Substitutions in a nanobody designed against ParE

The target is the plasmid stabilization system protein ParE from Sphingobacteriaceae.

Target sequence: MSLSIFYTPTAKETLTAVYSFIEGKFGRHSADKFLLKAERTIAVVGKQPFLFRASAIDTQIRIALVTKQCSLFYLVRDSSVHLLFFWDNRQEPI

Starting nanobody, numbered sequentially along the chain: QWQLVESGGGLVQAGGSLRLSCTASGFTLSSGVTGWYRQTAGNEREWVAFILNNGSIIYADSVKGRFTISRDNAKNTVYLQMNSLKPEDTAVYYCATLLVENGLLQTYWGQGTPVTVSS

Computed backbone of the complex, before any changes:
């Protein structure tokens, strides 16, 4: 039984930004592998929302590892999961 | 030696504004994810806003449209502009930065700056 998954606008933007970063640096094949891992991680989060650790800061915010370099931050609500953003630590600051 | 120092808190009347600052030394804020968090007495800390290394921003629903997070990379400082303040915004506000160091996720916290919003 899976909770409903909702994307915030920032989650959509950051997923796209990480995909584009990987595609430009490492090619489309690598970006497609990342997207597949992201989709699998989102599915796991929907089925087991408490599998990944809570942030030390706010127990409602959890952090799922998509890859060694990219994390998904999400909130667990009563009947839903809200995706906050994807963070890849290799992306350059703006 | 690293530090995060918050400043700008104080007492303000409802409807007023404050600007909080969080300045880092010993590490670069823009290499990670920096957030503002707040805690009222007897309650858990709750998130307010994040700014990512690539400049992407997200706000908690309770502050959208009233608060603005920003970063000045040259000053190694993150700001939280708080407008249209309500008594419910009364809390100690903390700045925290999450970085990857030596393959591990590390969290750096400030000491907090108290904000009181009176009616």
């Amino acid at each position: 039984m899976s909770l409903s998954i909702f994307y915030t606008p920032t989650a959509k933007e950051t997923l796209t930004a990480v995909y584009s970063f990987i595609e430009g640096k490492f090619g489309r094949h690598s970006a497609d592998k990342f997207l597949l891992k992201a989709e699998r991680t989102i599915a796991v989060v929907g089925k087991q929302p408490f599998l990944f650790r809570a942030s030390a800061i706010d127990t409602q915010i959890r952090i799922a590892l998509v890859t060694k370099q990219c994390s998904l931050f999400y909130l667990v609500r009563d009947s839903s999961v809200h995706l906050l953003f994807f963070w890849d630590n290799r992306q350059e600051p703006i | 030696q690293w530090q995060l120092v918050e400043s700008g808190g104080g007492l303000v009347q409802a409807g007023g504004s404050l600007r909080l600052s969080c300045t880092a030394s010993g590490f670069t804020l823009s290499s990670g994810v920096t957030g503002w968090y707040r805690q009222t007495a007897g309650n858990e800390r709750e998130w307010v806003a994040f700014i990512l290394n690539n400049g992407s921003i997200i706000y908690a629903d309770s502050v959208k449209g009233r608060f603005t997070i920003s970063r000045d990379n040259a000053k190694n400082t993150v700001y939280l502009q708080m407008n249209s303040l309500k008594p419910e915004d009364t809390a100690v506000y903390y700045c925290a930065t999450l970085l990857v160091e030596n393959g591990l996720l590390q969290t750096y916290w400030g000491q907090g700056t108290p904000v009181t919003v009176s009616s």

All structures and binding changes are computed rather than measured, and reflect how a structure prediction model rates each variant's interface.

(1) Changing binder valine 100 to asparagine, in CDR3, is predicted to strengthen binding. Valine rests against target Trp87 and Asn89. Asparagine keeps these contacts, adds a hydrogen bond to the backbone of target Lys68, and bonds to Asn89 through its own backbone. Packing on Trp87 also passes from binder Leu105 to Leu98. The amide probably satisfies polar groups that valine can only cover. This variant becomes the current lead.

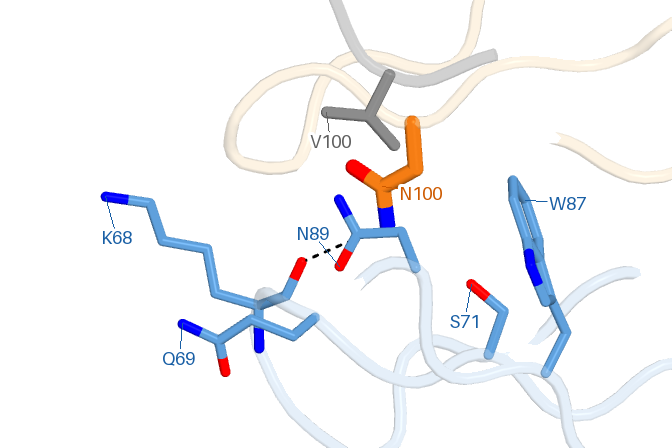
Valine 100 (gray, old) to asparagine (orange, new), with target Lys68, Gln69, Ser71, Trp87 and Asn89 in blue. Only one of the repeated predictions is pictured each time, with dashes for its possible hydrogen bonds; the text counts only contacts that most of the models share.

(2) The substitution of asparagine 100 to aspartate has a large negative predicted effect, and the lead keeps asparagine. The model cannot place this variant reliably, so any explanation rests on chemistry. Aspartate is similar in shape, but its charged side chain cannot donate a hydrogen bond, as the backbone carbonyl of target Lys68 would require.

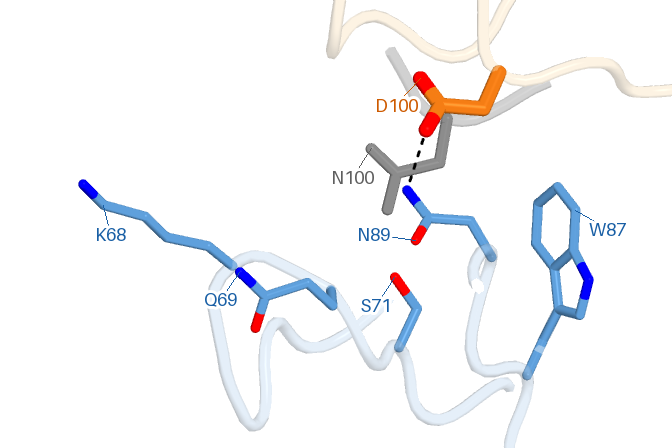
Asparagine 100 to aspartate, with target Lys68, Gln69, Ser71, Trp87 and Asn89.

(3) Changing glycine 32 to serine, in CDR1, is predicted to weaken binding and is not kept. Both residues only graze target Trp87, so the contacts do not explain the loss. The loop may rely on glycine's backbone freedom.

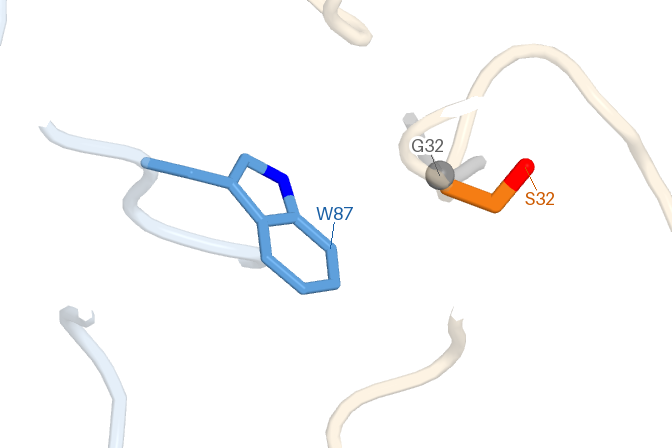
Glycine 32 to serine, beside target Trp87.

(4) With isoleucine 57 changed to threonine, in CDR2, the nanobody is less likely to bind, by the model. Either residue forms a hydrogen bond to target Thr10 through its backbone, leaving no evident cause for the difference. The current lead stands.

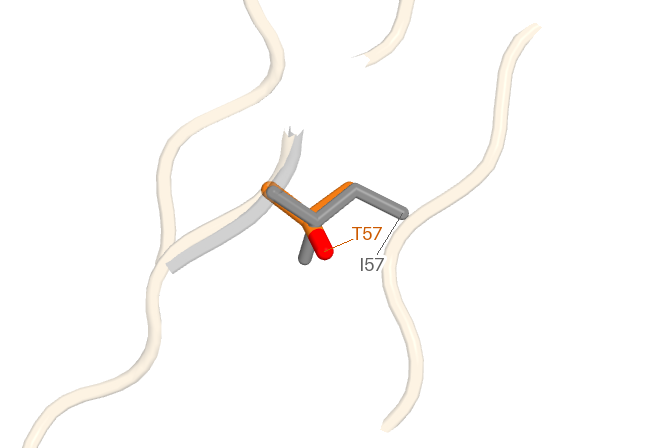
Isoleucine 57 to threonine, with no target residue near enough to draw.

(5) For valine 33 to isoleucine, in CDR1, the predicted effect is negative. Valine lies against target Phe85 and Trp87, and isoleucine also reaches Phe73. Binder Phe50 gains contact with target Ile57, but binder Leu98 loses Trp87. The extra methyl group may disturb neighboring packing on this aromatic patch, and valine stays.

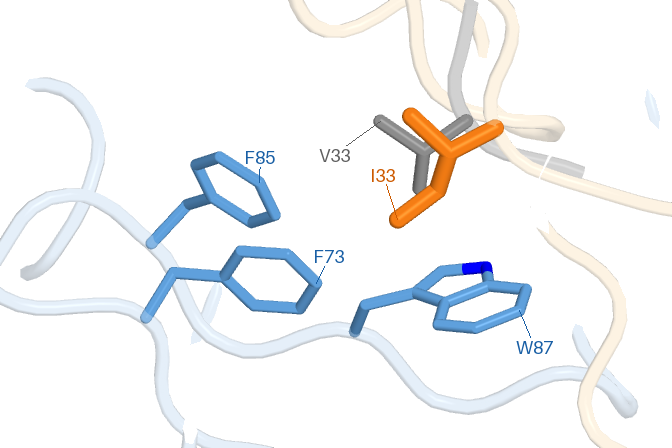
Valine 33 to isoleucine, with target Phe73, Phe85 and Trp87.

(6) Changing threonine 107 to aspartate, in CDR3, is predicted to strengthen binding. Threonine touches target Ile57, whereas aspartate forms a salt bridge with target Arg53 and sits against Ala56. Binder Arg45 and Phe50 now meet target Ile57 and Phe73, respectively, and binder Gly103 forms a backbone hydrogen bond with target Lys68. Charge pairing is the likely source of the gain. This variant becomes the current lead.

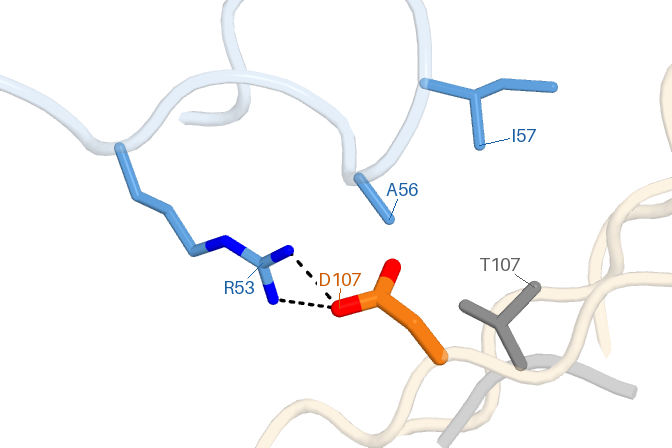
Threonine 107 to aspartate, with target Arg53, Ala56 and Ile57.

(7) This variant combines asparagine 53 to serine, serine 56 to threonine, isoleucine 57 to threonine and isoleucine 58 to valine, all in CDR2. The predicted effect is positive. Binder Ser53 keeps the hydrogen bond and packing with target Trp87 but gives up bonds to the backbone of Asp88 and Gln91. Binder Thr56 only brushes target Thr10 and Thr14, and binder Thr57 has no lasting contact. Binder Val58 retains target Thr10 and Phe85 while releasing Thr8 and Leu84. Elsewhere, binder Glu44 gains a hydrogen bond to target Gln60, and binder Leu98 leaves Trp87. These changes, mostly losses, do not readily explain the gain, and no single substitution can be credited. All four enter the current lead, including Thr57, which was unfavorable alone.

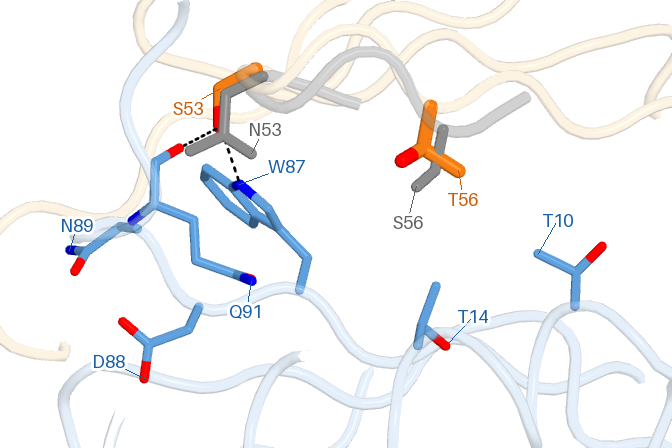
Asparagine 53 to serine and serine 56 to threonine, with target Thr10, Thr14, Trp87, Asp88, Asn89 and Gln91.

(8) Together, serine 31 to tryptophan, glycine 32 to glutamate, leucine 52 to methionine and asparagine 102 to glutamine are predicted to weaken binding greatly. No dependable complex emerges. In the current lead, binder Leu52 lies on target Phe85 and Trp87, while the other three positions touch the target only lightly. Added CDR1 bulk near Trp87 may be disruptive, but the effects cannot be separated. None is kept.

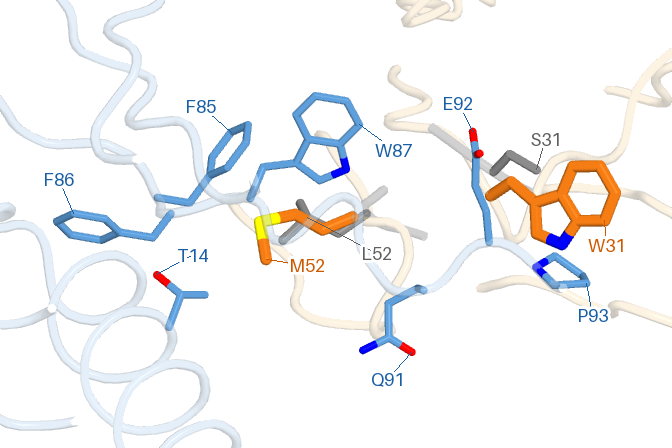
Leucine 52 to methionine and serine 31 to tryptophan, with target residues including Phe85, Trp87 and Pro93.

(9) The combination of leucine 52 to isoleucine, asparagine 100 to tryptophan, leucine 105 to tyrosine and aspartate 107 to serine is far less likely to bind, by the model. Binder Ile52 keeps leucine's partners, and binder Tyr105 reaches target Phe73 and Trp87 and bonds to Ser71. However, binder Trp100 lacks the hydrogen bonds to target Lys68 and Asn89, and binder Ser107 lacks the salt bridge. The added aromatic packing apparently fails to replace these polar interactions, though no cause is isolated. The lead is unchanged.

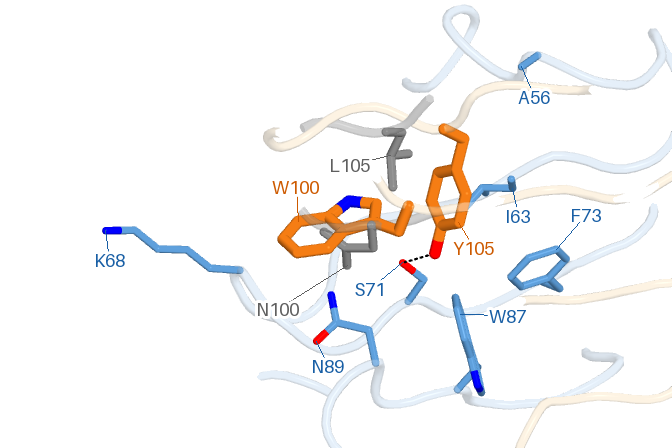
Asparagine 100 to tryptophan and leucine 105 to tyrosine, with target residues including Lys68, Ser71, Phe73, Trp87 and Asn89.

(10) Changing leucine 105 to tryptophan, in CDR3, has a large negative predicted effect. Leucine lies across target Arg53, Ile63 and Leu65. Tryptophan keeps Ile63 but, like tyrosine, trades the others for target Ser71, Phe73 and Trp87. Despite some gains elsewhere, binder Val33 loses target Phe73, binder Leu98 loses Ile63, and binder Ser53 loses its hydrogen bond to Trp87. A large ring here seems to compete for surface that other binder residues already use. Leucine stays.

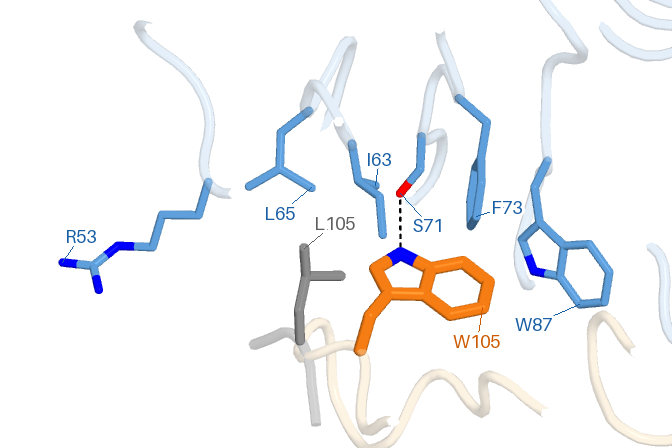
Leucine 105 to tryptophan, with target Arg53, Ile63, Leu65, Ser71, Phe73 and Trp87.

(11) Returning aspartate 107 to threonine is predicted to weaken binding sharply. The salt bridge to target Arg53 and the contact with Ala56 disappear. Binder Val33 and Phe50 also lose target Phe73, and binder Arg45 loses its bond to the backbone of target Ile57. Together with variant 6, this suggests that the charge pair helps seat the wider interface. Aspartate is retained.

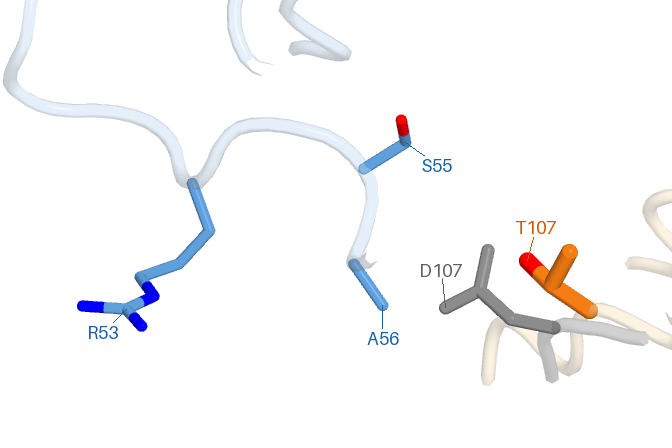
Aspartate 107 to threonine, with target Arg53, Ser55 and Ala56.

(12) For valine 33 to leucine, the predicted effect is strongly negative. Leucine meets the same target rings, Phe73, Phe85 and Trp87, yet binder framework residues Tyr37, Glu44 and Arg45 lose interactions with target Asp58, Gln60 and Ile57, respectively. As with isoleucine, a side chain larger than valine may fit only by shifting other parts of the binder. The substitution is dropped.

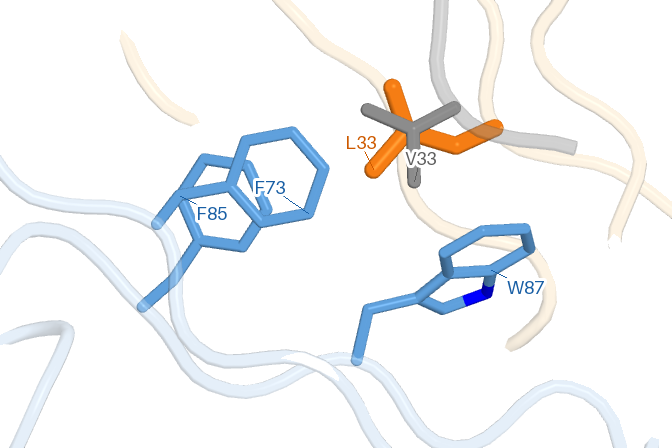
Valine 33 to leucine, with target Phe73, Phe85 and Trp87.

(13) Changing glutamine 106 to threonine, in CDR3, leaves predicted binding about the same. Neither residue engages the target consistently, which probably explains the tolerance even though both adjacent positions make contacts. The current lead keeps glutamine.

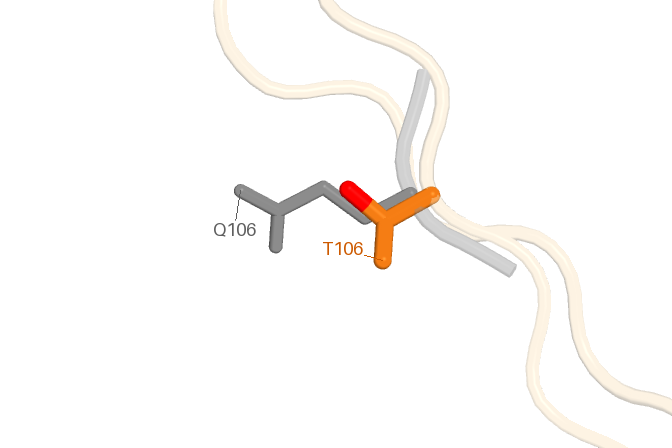
Glutamine 106 to threonine, with no target residue near enough to draw.

(14) A variant carrying serine 31 to phenylalanine, serine 53 to tryptophan, leucine 105 to phenylalanine and aspartate 107 to tryptophan is much less likely to bind, by the model. Its placement is too uncertain to assign contacts. The set puts bulky rings in all three CDRs and removes the side chains that bond to target Trp87 and Arg53, any of which could contribute. It is not carried forward.

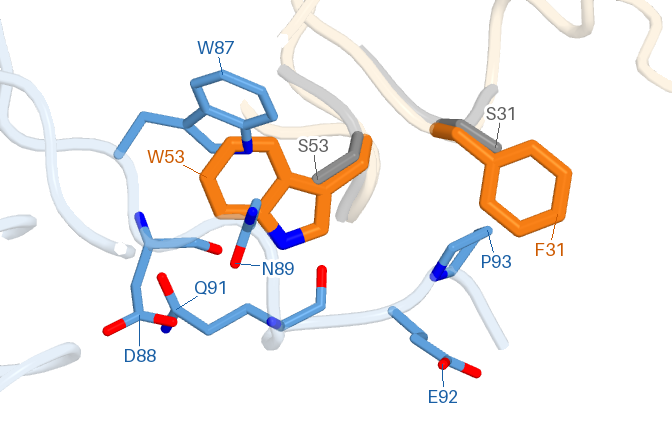
Serine 53 to tryptophan and serine 31 to phenylalanine, overlaid on the earlier design's pose, with target residues including Trp87, Gln91 and Pro93.

(15) Combining valine 33 to isoleucine, asparagine 54 to serine, valine 58 to isoleucine and aspartate 107 to threonine is predicted to weaken binding greatly. The model settles on no reliable arrangement. Binder Ile33 and Thr107 were each unfavorable alone and could account for the loss, so little can be inferred about positions 54 and 58. The current lead stands.

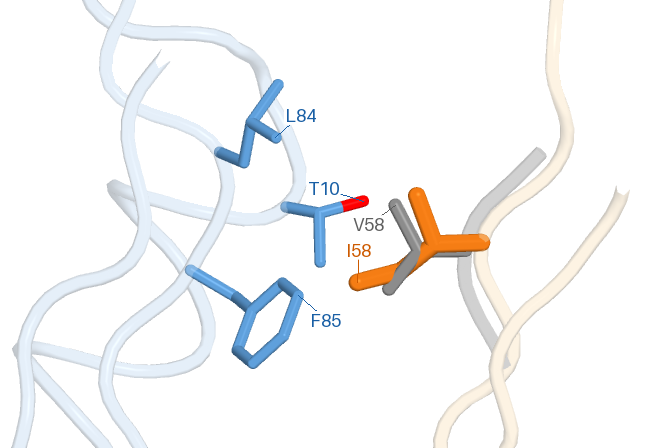
Valine 58 to isoleucine, with target Thr10, Leu84 and Phe85.

(16) Changing alanine 96 to valine, at the base of CDR3, has a large negative predicted effect. Alanine fits against target Ile57, whereas valine loses that contact and only skims target Ala56. Binder Glu44, Phe50 and Ser53 also lose interactions. The branched side chain probably takes up room that target Ile57 needs among the nanobody's framework residues. Alanine stays.

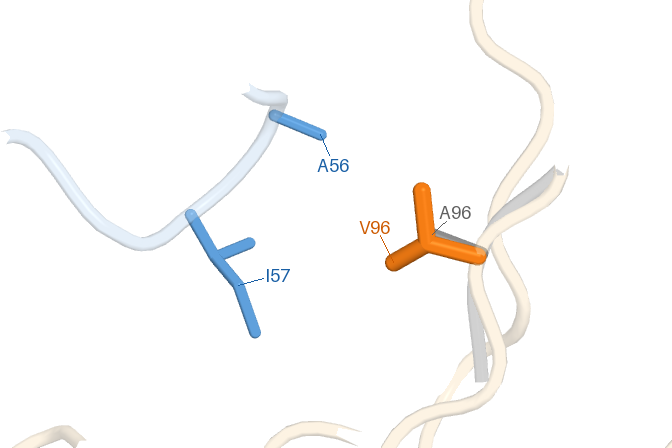
Alanine 96 to valine, with target Ala56 and Ile57.

(17) The substitution of serine 53 to methionine is predicted to weaken binding substantially. Methionine spreads over target Trp87, Asn89 and Pro93, and its backbone bonds with that of target Ile94. However, serine's hydrogen bond to Trp87 is gone, and binder Leu52 no longer rests on that ring. A small polar contact with Trp87 appears more valuable than broader coverage, and serine is kept.

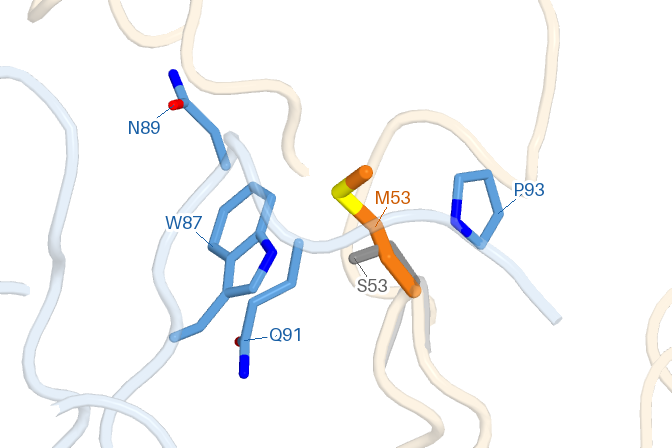
Serine 53 to methionine, with target Trp87, Asn89, Gln91 and Pro93.

(18) With asparagine 54 changed to arginine, in CDR2, the nanobody is far less likely to bind, by the model. Asparagine hardly meets the target's C-terminal tail, while arginine lies along its Gln91 and Ile94 and bonds to the backbone of Glu92. Meanwhile, binder Leu52 and Ser53 lose their packing on target Trp87, and binder Glu44 loses target Gln60. Engaging the tail may draw CDR2 off the aromatic patch. The lead is unchanged.

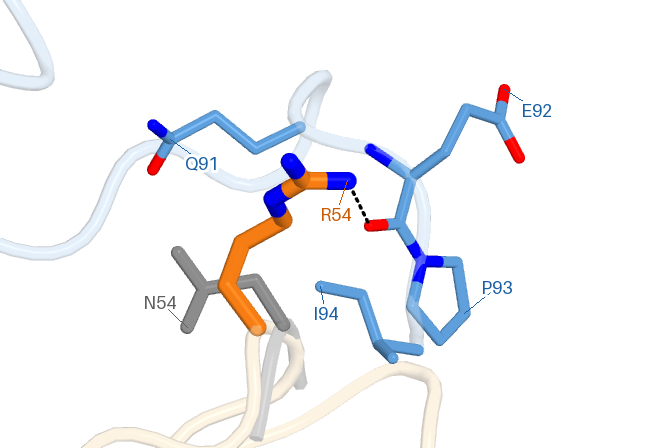
Asparagine 54 to arginine, with target Gln91, Glu92, Pro93 and Ile94.

(19) For leucine 98 to glycine, in CDR3, the predicted effect is strongly negative. Removing the side chain ends its packing against target Ile63 and Phe73, and binder Asn100 loses its hydrogen bonds to target Lys68 and Asn89. Leucine likely both covers hydrophobic surface and holds the loop in position, and it is retained.

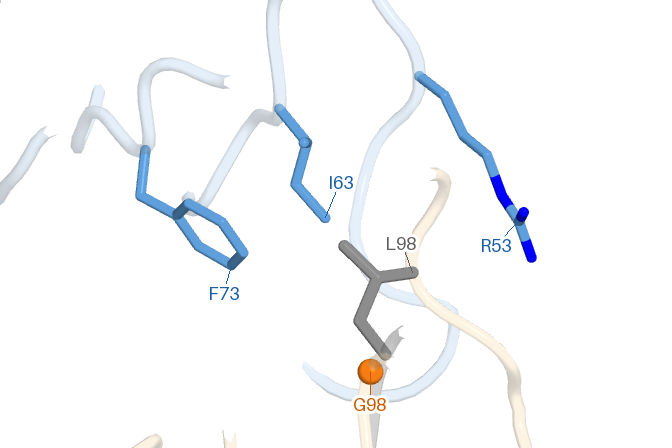
Leucine 98 to glycine, with target Arg53, Ile63 and Phe73.

The best design overall is variant 7, which differs from the start by Ser53, Thr56, Thr57, Val58, Asn100 and Asp107. Its interface is modelled confidently, and it is predicted to bind much more strongly than the starting nanobody.

Final sequence: QWQLVESGGGLVQAGGSLRLSCTASGFTLSSGVTGWYRQTAGNEREWVAFILSNGTTVYADSVKGRFTISRDNAKNTVYLQMNSLKPEDTAVYYCATLLNENGLLQDYWGQGTPVTVSS

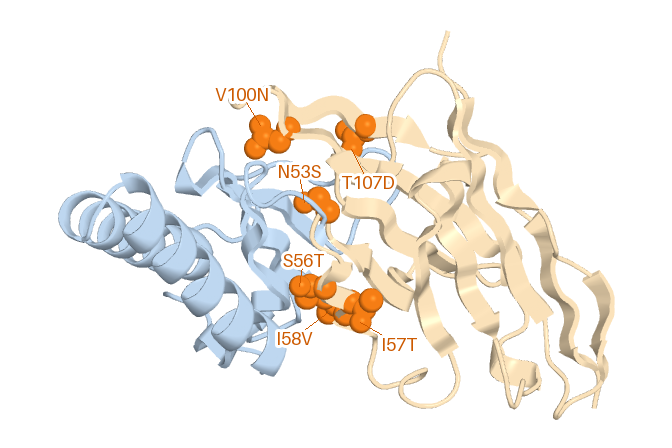
The final complex, with the target pale blue, the binder pale orange and side chains that differ from the start as orange spheres.

Against ParE, the predictions favor closely fitted hydrophobic side chains flanked by specific polar contacts. Binder Val33, Phe50, Leu52, Leu98 and Leu105 cover the strand surface formed by target Ile63, Leu65, Phe73, Phe85 and Trp87, with binder Trp47 and Val58 extending the coverage. A small Ala96, together with binder Tyr37, Arg45 and Tyr94, accommodates target Ile57. The best-supported polar choices on the binder are an acidic residue at 107 for target Arg53 and a neutral amide at 100 for the backbone of target Lys68. A small polar residue at binder position 53 suits target Trp87.

The predictions disfavor enlarging binder positions 32, 33, 53 or 96, placing a large ring at 105, removing the side chain at 98, introducing a negative charge at 100 or losing the one at 107. They also disfavor reaching for the target's tail at the expense of Trp87, since new contacts seem to help only when the central packing and polar pairs are preserved.